# Designing a minibinder against an HxlR-family regulator

The target is an HxlR-family transcriptional regulator from Alphaproteobacteria.

Target sequence: MIISLSQYGTLRFNELKRNLGISQRMLSRTLRELERDGLVNRTYHPTIPPKVEYNLTSMGESFREPVNALGQWALENLVTIDAARETYDAAAEANAS

Starting binder: QNPFSFAENLFNIARVLGSPKLARIAKVIFAILVAEEEEKGEEILVRRGRREYRRKRRRLRRLKRLASRQFDLLDQ

Here is the predicted structure of the unmutated complex.
Amino acid sequence: MIISLSQYGTLRFNELKRNLGISQRMLSRTLRELERDGLVNRTYHPTIPPKVEYNLTSMGESFREPVNALGQWALENLVTIDAARETYDAAAEANAS
Amino acid sequence: QNPFSFAENLFNIARVLGSPKLARIAKVIFAILVAEEEEKGEEILVRRGRREYRRKRRRLRRLKRLASRQFDLLDQ
């Protein structure tokens, strides 16, 4: 996966912001966190306009399999967990009053 | 095993764990994948024709609706 950011990419980024509520700050912070964790590589291209690209590391690609397994478990159990949370929250609120 | 399922899986994990960090990561990855696929869709219409373009666009529309609902639930 290659992510390309440039001055001319601003229109596509603004569309992402409108559709999904993503700020440039959120995008930058998230990518920096992934870079710090070793999950993505950052590559600077001194083109005109300048471009920064992110791609997954080998460790980042290996993350797909565990995420898939845990994600499937999460999907299968979300309704049950939500119900348990509601029961707990109702009981906790009754005890607090 | 498409790249969108990765973002969906992260999203479900974030919801189970109550993790704002994982939700943010899932949102960013999904947004990037949508933008990439929209760019590819323009190439598909030119090179492969209307049937494959419509199939691709239908899949993207479903993913955007699902993601929008999931992200709204996490954003309060």
């Amino acid at each position: 996966m290659i992510i390309s950011l440039s001055q001319y990419g601003t229109l596509r980024f603004n569309e992402l912001k409108r559709n999904l509520g993503i700020s440039q700050r959120m995008l930058s912070r998230t990518l920096r966190e992934l870079e710090r964790d070793g999950l993505v590589n950052r590559t600077y291209h001194p083109t005109i306009p300048p471009k920064v690209e992110y791609n997954l590391t080998s460790m980042g690609e290996s993350f797909r399999e565990p995420v898939n397994a845990l994600g499937q478990w999460a999907l299968e159990n979300l309704v049950t967990i939500d119900a348990a949370r509601e029961t707990y929250d109702a009981a906790a609120e009754a005890n607090a009053s | 095993q498409n790249p969108f399922s990765f973002a969906e899986n992260l999203f479900n994990i974030a919801r189970v764990l109550g993790s704002p960090k994982l939700a943010r990561i899932a949102k960013v990855i999904f947004a990037i994948l949508v933008a990439e696929e929209e760019e590819k869709g323009e190439e598909i219409l030119v090179r492969r024709g209307r049937r494959e373009y419509r199939r691709k666009r239908r899949r993207l529309r479903r993913l955007k609706r699902l993601a929008s609902r999931q992200f709204d639930l996490l954003d309060q």

Every structure and binding effect described here is a computed prediction, not a measurement.

## Binder helix 1 at the target's Asn68

The binder's Asn9, in helix 1, rests against the target's Val67, Asn68 and Gly71 and hydrogen-bonds to Asn68. After Asn9Thr, how well does the design bind?

Probably far less well than before. No reliable complex emerges, perhaps because the shorter threonine cannot reach the hydrogen-bond partner.

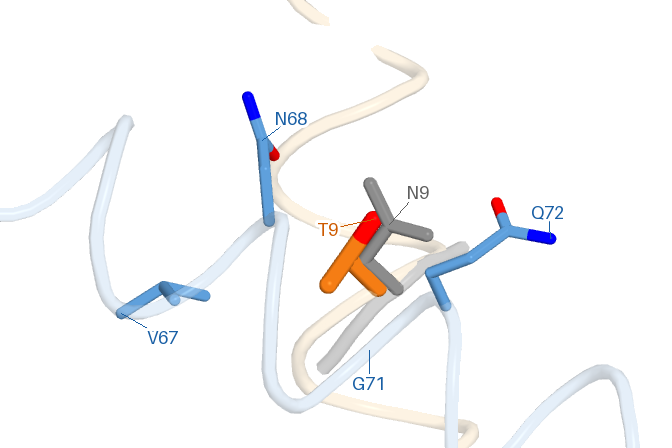
Asn9Thr, with the old side chain gray, the new one orange and the target's Val67, Asn68, Gly71 and Gln72 blue. Here and below, any dashes link polar atoms that lie close in one sampled model; the text counts only contacts that most of the models share.

Does Asn9Ile, which replaces the same hydrogen-bonding asparagine, retain less affinity than the starting design?

Yes, far less is predicted, again without a dependable pose. Threonine and isoleucine both branch next to the backbone, so both may fit poorly where asparagine's amide sits.

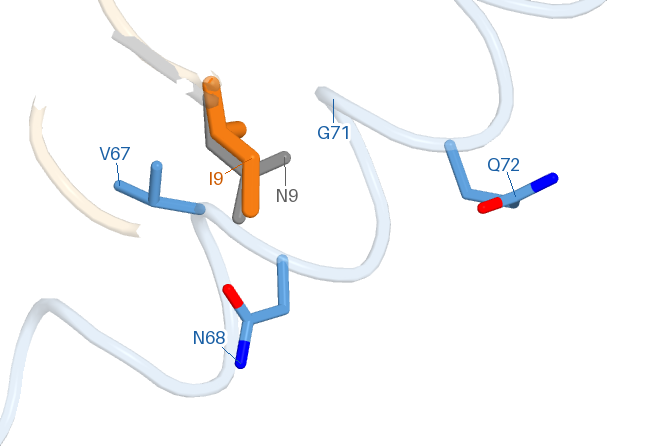
Asn9Ile beside the target's Val67, Asn68, Gly71 and Gln72.

## Along binder helices 1 and 2

The binder's Glu39, in helix 2, has no lasting contact with the target. Is binding gained or reduced with Glu39Lys?

Gained, by prediction, and this becomes the current lead. Lysine only grazes the target's Glu53, but the binder shifts: its Phe6, Lys27 and Val28 reach the target's Leu56, Leu20 and Leu31, respectively. Its Lys21 and Arg24 lose salt bridges to the target's Asp37 and Glu33, and Lys27 leaves the target's Met26. A positive charge near Glu53 and the new nonpolar contacts may both contribute.

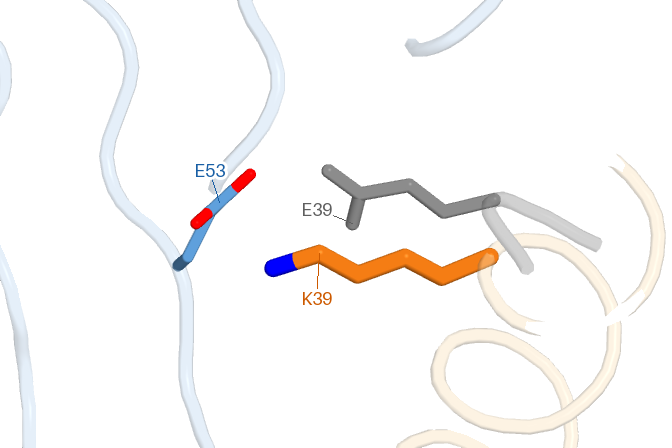
Glu39Lys near the target's Glu53, with the old binder laid onto the new pose.

In helix 1, the binder's Asn12 brushes the target's Gly71, Ala74, Leu75 and Leu78, while its Ile13 lies against the target's Val67, Leu70 and Gly71. In which direction do Asn12Arg and Ile13Leu together push binding?

Nowhere much, as modelled, so neither is kept. Arginine settles against Leu75, while leucine keeps only Leu70. This step cannot separate their effects.

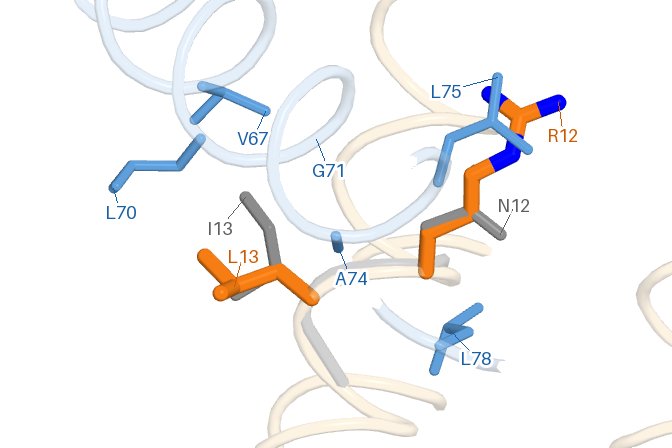
Asn12Arg and Ile13Leu with the target's Val67, Leu70, Gly71 and Leu75.

The binder's Leu10, also in helix 1, contacts the target's Val67. What does Leu10Tyr do to binding?

It greatly weakens predicted binding and leaves no trustworthy pose. The large, hydroxyl-bearing ring probably overfills this nonpolar spot.

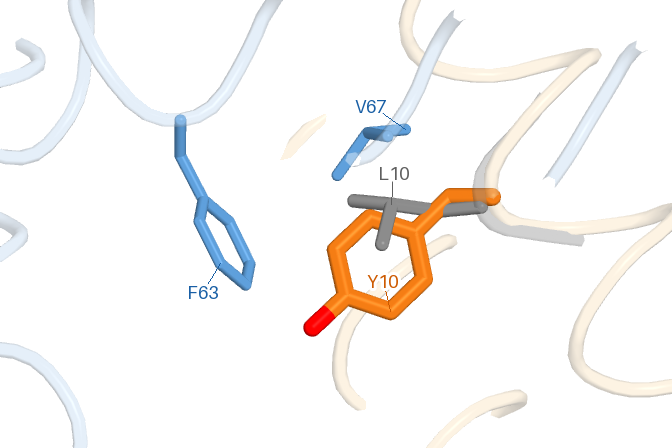
Leu10Tyr beside the target's Phe63 and Val67.

The binder's Ala31, in helix 2, only just reaches the target's Leu16 and Leu20. After Ala31Ile, how well does the design bind?

Probably better than before, and the substitution joins Glu39Lys in the current lead. Isoleucine nestles against the target's Leu16, Leu20 and Leu27, while the binder's Phe30 and Ile32 gain contact with the target's Leu16 and Leu31, respectively. The larger side chain seems to fill hydrophobic space that alanine leaves empty.

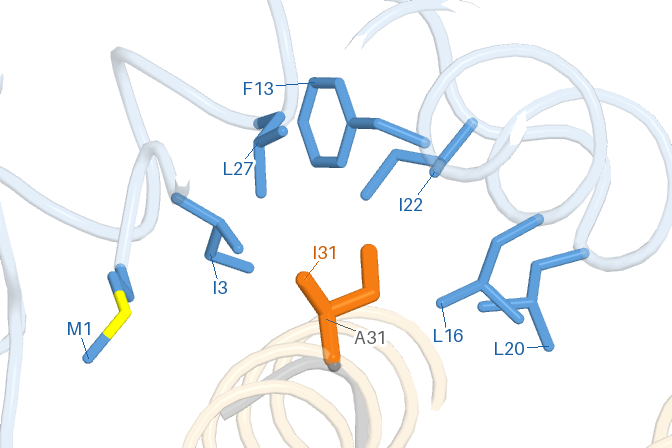
Ala31Ile among target residues including Leu16, Leu20, Ile22 and Leu27.

In helix 1, the binder's Phe6 lies against the target's Leu56, Phe63, Arg64 and Val67, and its Leu17 skims the target's Arg85. Does a variant with Phe6Val and Leu17Gln retain less affinity than the current lead?

Yes, much less is expected, and the binder cannot be placed reliably. Losing the well-embedded aromatic ring is a plausible cause, but neither substitution is tested alone.

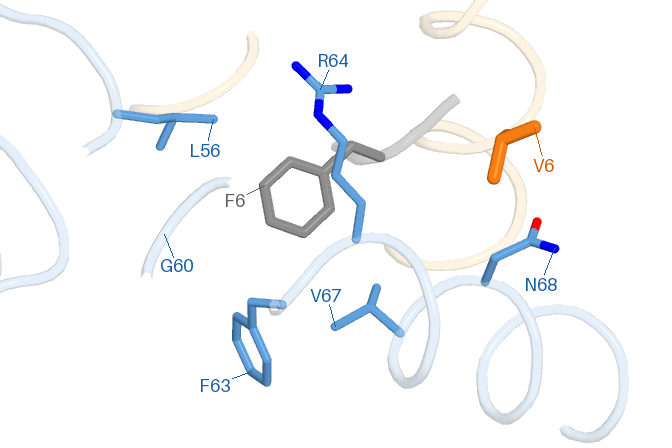
Phe6Val laid onto the earlier design's pose, near the target's Leu56, Phe63, Arg64 and Val67.

The binder's Ile13 still meets the target's Val67, Leu70 and Gly71. Is binding gained or reduced with Ile13Leu alone?

Neither; the prediction is about unchanged, and isoleucine stays. Leucine again keeps only Leu70, but the binder's Asn9 gains a hydrogen bond to the target's Gln72 and its Ile32 reaches the target's Met1, which may compensate.

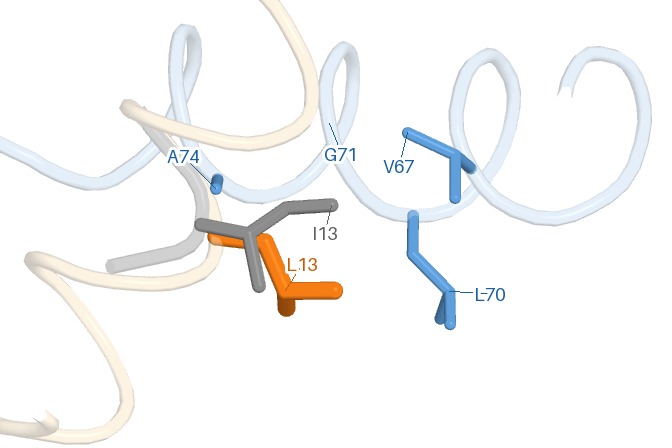
Ile13Leu with the target's Val67, Leu70, Gly71 and Ala74.

The binder's Glu36, in helix 2, sits near another negative charge, the target's Glu61. In which direction does Glu36Arg push binding?

Predicted binding stays roughly put, so glutamate remains. Arginine forms a salt bridge with Glu61 but approaches the target's Arg64, apparently trading one repulsion for another.

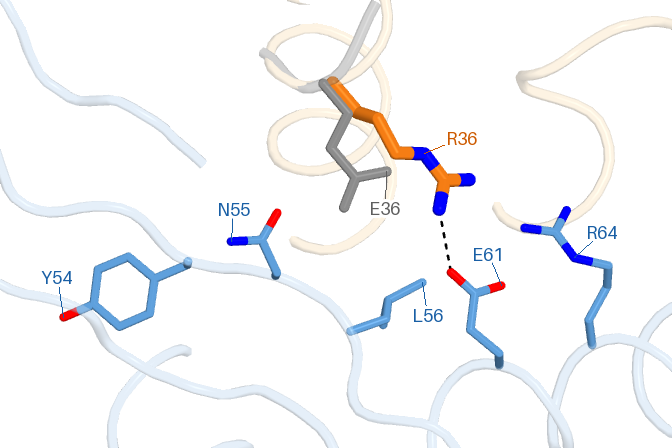
Glu36Arg near target residues including Glu61 and Arg64.

A turn away, the binder's Ile32 is tucked against the target's Leu31, Val40 and Tyr54. What does Ile32Asp do to binding?

It weakens computed binding severely, and no credible pose remains. Burying a carboxylate here probably costs both its hydration and isoleucine's hydrophobic contacts.

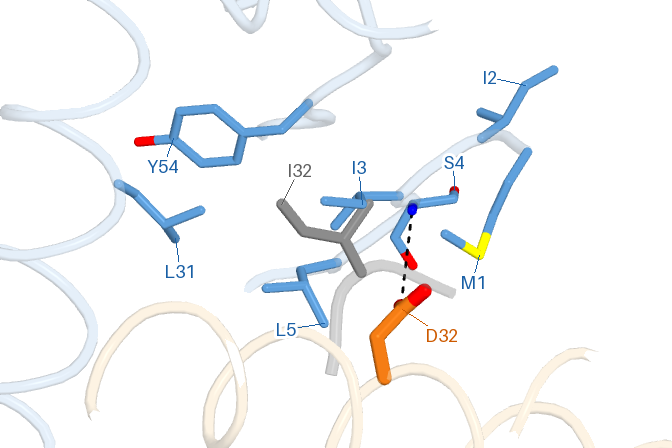
Ile32Asp among target residues including Met1, Ile3, Leu31 and Tyr54.

## Across the three binder helices

The binder's Arg24, in helix 2, leans on the target's Met26, and its Ser68, in helix 3, grazes the target's Leu16. After Arg24Val and Ser68Ile, how well does the design bind?

Probably better than before, and both enter the current lead. Valine keeps the Met26 contact and isoleucine meets the target's Asn19. The binder's Asn12 also settles onto the target's Leu75, while its Phe30 leaves Leu16. Valine may suffice where arginine no longer makes a salt bridge, and isoleucine may extend the interface, but the credit cannot be divided.

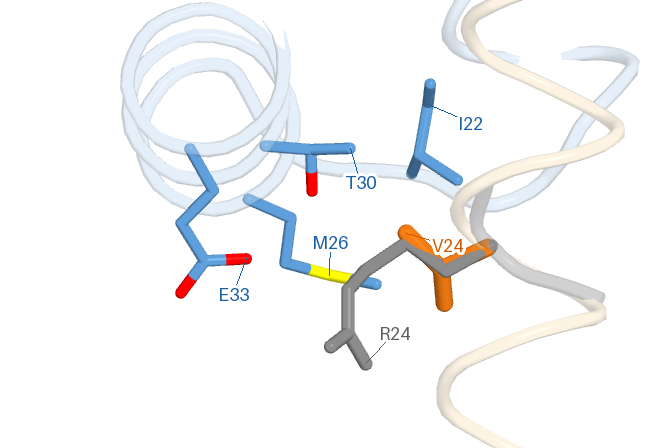
Arg24Val with the target's Ile22, Met26, Thr30 and Glu33.

The binder's Leu10 still rests on the target's Val67. Does the Leu10Phe variant retain less affinity than the current lead?

Yes, it is predicted to retain less, although the ring touches the target's Phe63 as well as Val67. The contacts alone do not explain this. Together with the tyrosine result, it suggests that aromatic rings fit badly here.

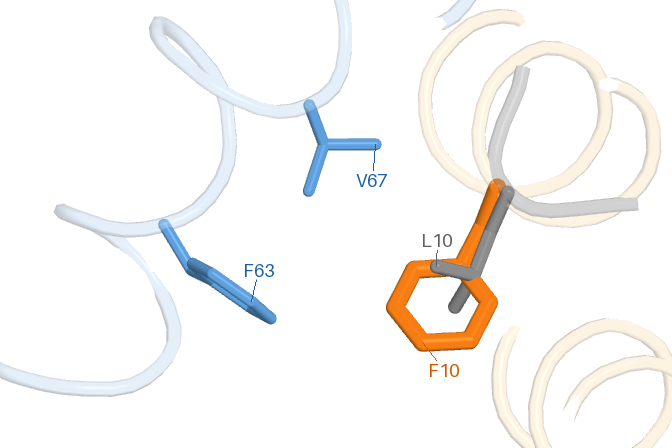
Leu10Phe beside the target's Phe63 and Val67.

The binder's Asp72, in helix 3, makes no persistent target contact. Is binding gained or reduced with Asp72Arg?

Neither, as modelled, and aspartate stays. Arginine reaches the target's Asn19, while the binder's Ile68 moves from that residue to the target's Leu16. Contact seems to be redistributed with little net benefit.

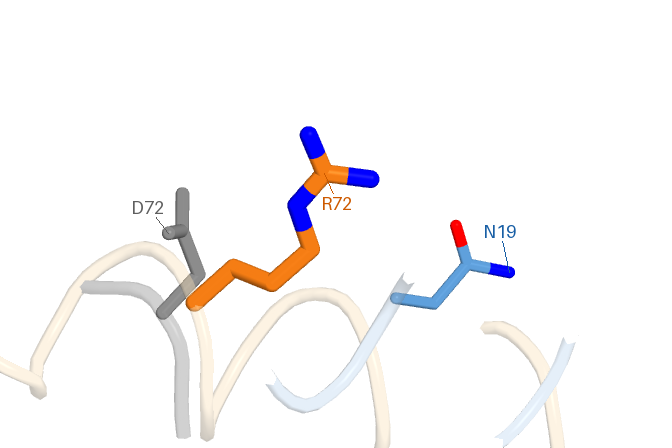
Asp72Arg beside the target's Asn19.

The binder's Phe30, in helix 2, and Phe71, in helix 3, both touch the target's Leu20. In which direction do Phe30Leu and Phe71Ile push binding?

Expected binding hardly moves, and the phenylalanines remain. Both replacements still contact Leu20, suggesting that it needs nonpolar neighbours but not necessarily rings.

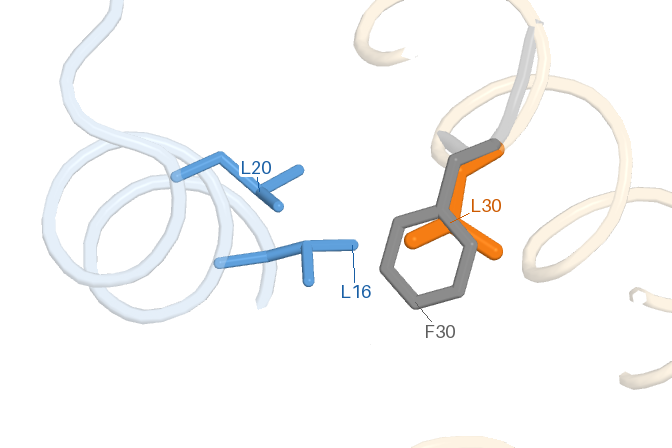
Phe30Leu with the target's Leu16 and Leu20.

In helix 1, the binder's Arg15 contacts the target's Leu78 and forms a salt bridge with the target's Asp82. It also makes a backbone hydrogen bond to the target's like-charged Arg85, which the binder's Leu17 brushes. What do Arg15His and Leu17Ala do to binding?

Nothing notable in the prediction, so neither is carried forward. Histidine keeps Leu78 and the backbone bond and hydrogen-bonds to Asp82, while alanine still grazes Arg85. The binder's Ile31 gains the target's Ile3, and its Asn12 loses the target's Leu75. Relief of the repulsion may offset the lost salt bridge.

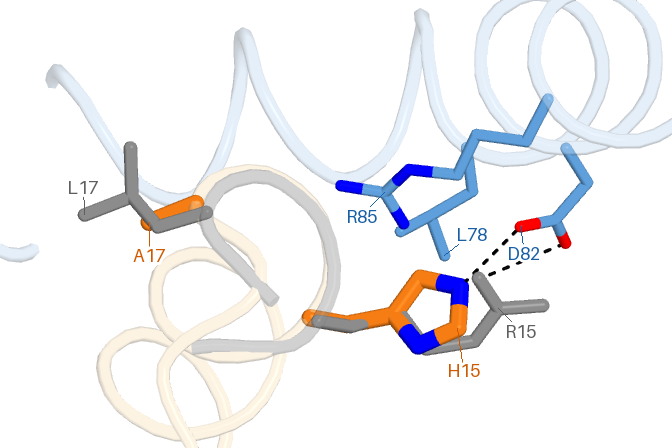
Arg15His and Leu17Ala with the target's Leu78, Asp82 and Arg85.

In the current lead, Asn12 lies against the target's Leu75. After Asn12Ala, how well does the design bind?

Probably about as well as before, so asparagine stays. Alanine keeps the Leu75 contact, although the binder's Val34 loses the target's Leu16. The amide at this position appears dispensable.

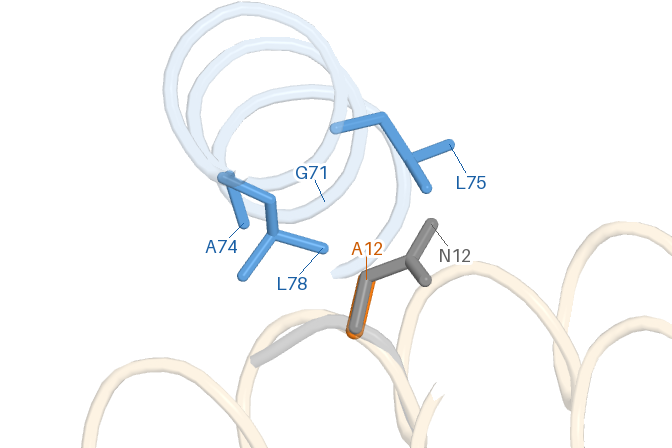
Asn12Ala with the target's Gly71, Ala74, Leu75 and Leu78.

## The whole interface

The best design carries Glu39Lys, Ala31Ile, Arg24Val and Ser68Ile, and is predicted to bind far better than the start, with a confidently modelled interface.

Its sequence: QNPFSFAENLFNIARVLGSPKLAVIAKVIFIILVAEEEKKGEEILVRRGRREYRRKRRRLRRLKRLAIRQFDLLDQ

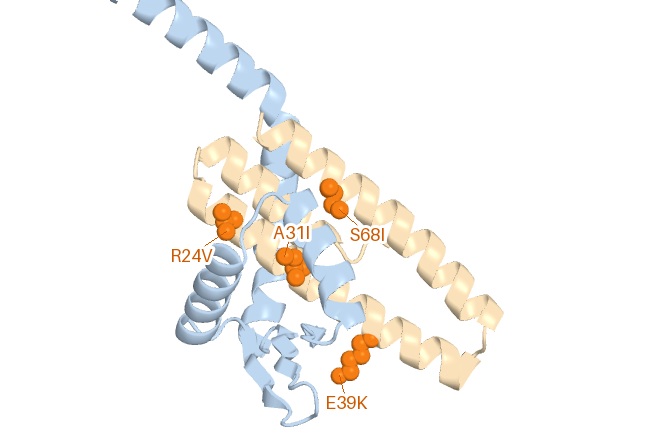
The final complex, with the target pale blue, the binder pale orange and side chains that differ from the start as orange spheres.

What does this target want from a binder?

The predictions favor a largely hydrophobic face with one well-placed amide, the binder's Asn9, bonded to the target's Asn68. Around it, helix 1 supplies an aromatic Phe6, an aliphatic Leu10 and either isoleucine or leucine at position 13. In helix 2, they favor substantial aliphatic side chains: Ile31 against the target's Leu16 and Leu20, and Ile32 against its Leu31, Val40 and Tyr54. At the edges, they prefer lysine to glutamate at binder position 39, and favor Val24 and Ile68 as a pair.

Binder positions 12, 36 and 72 tolerate the substitutions tried, as do the pairs 15 with 17 and 30 with 71, so a new contact or salt bridge need not improve predicted binding. The predictions argue against threonine or isoleucine at 9, aromatic rings at 10, an acidic side chain at 32 and, less certainly, shrinking Phe6.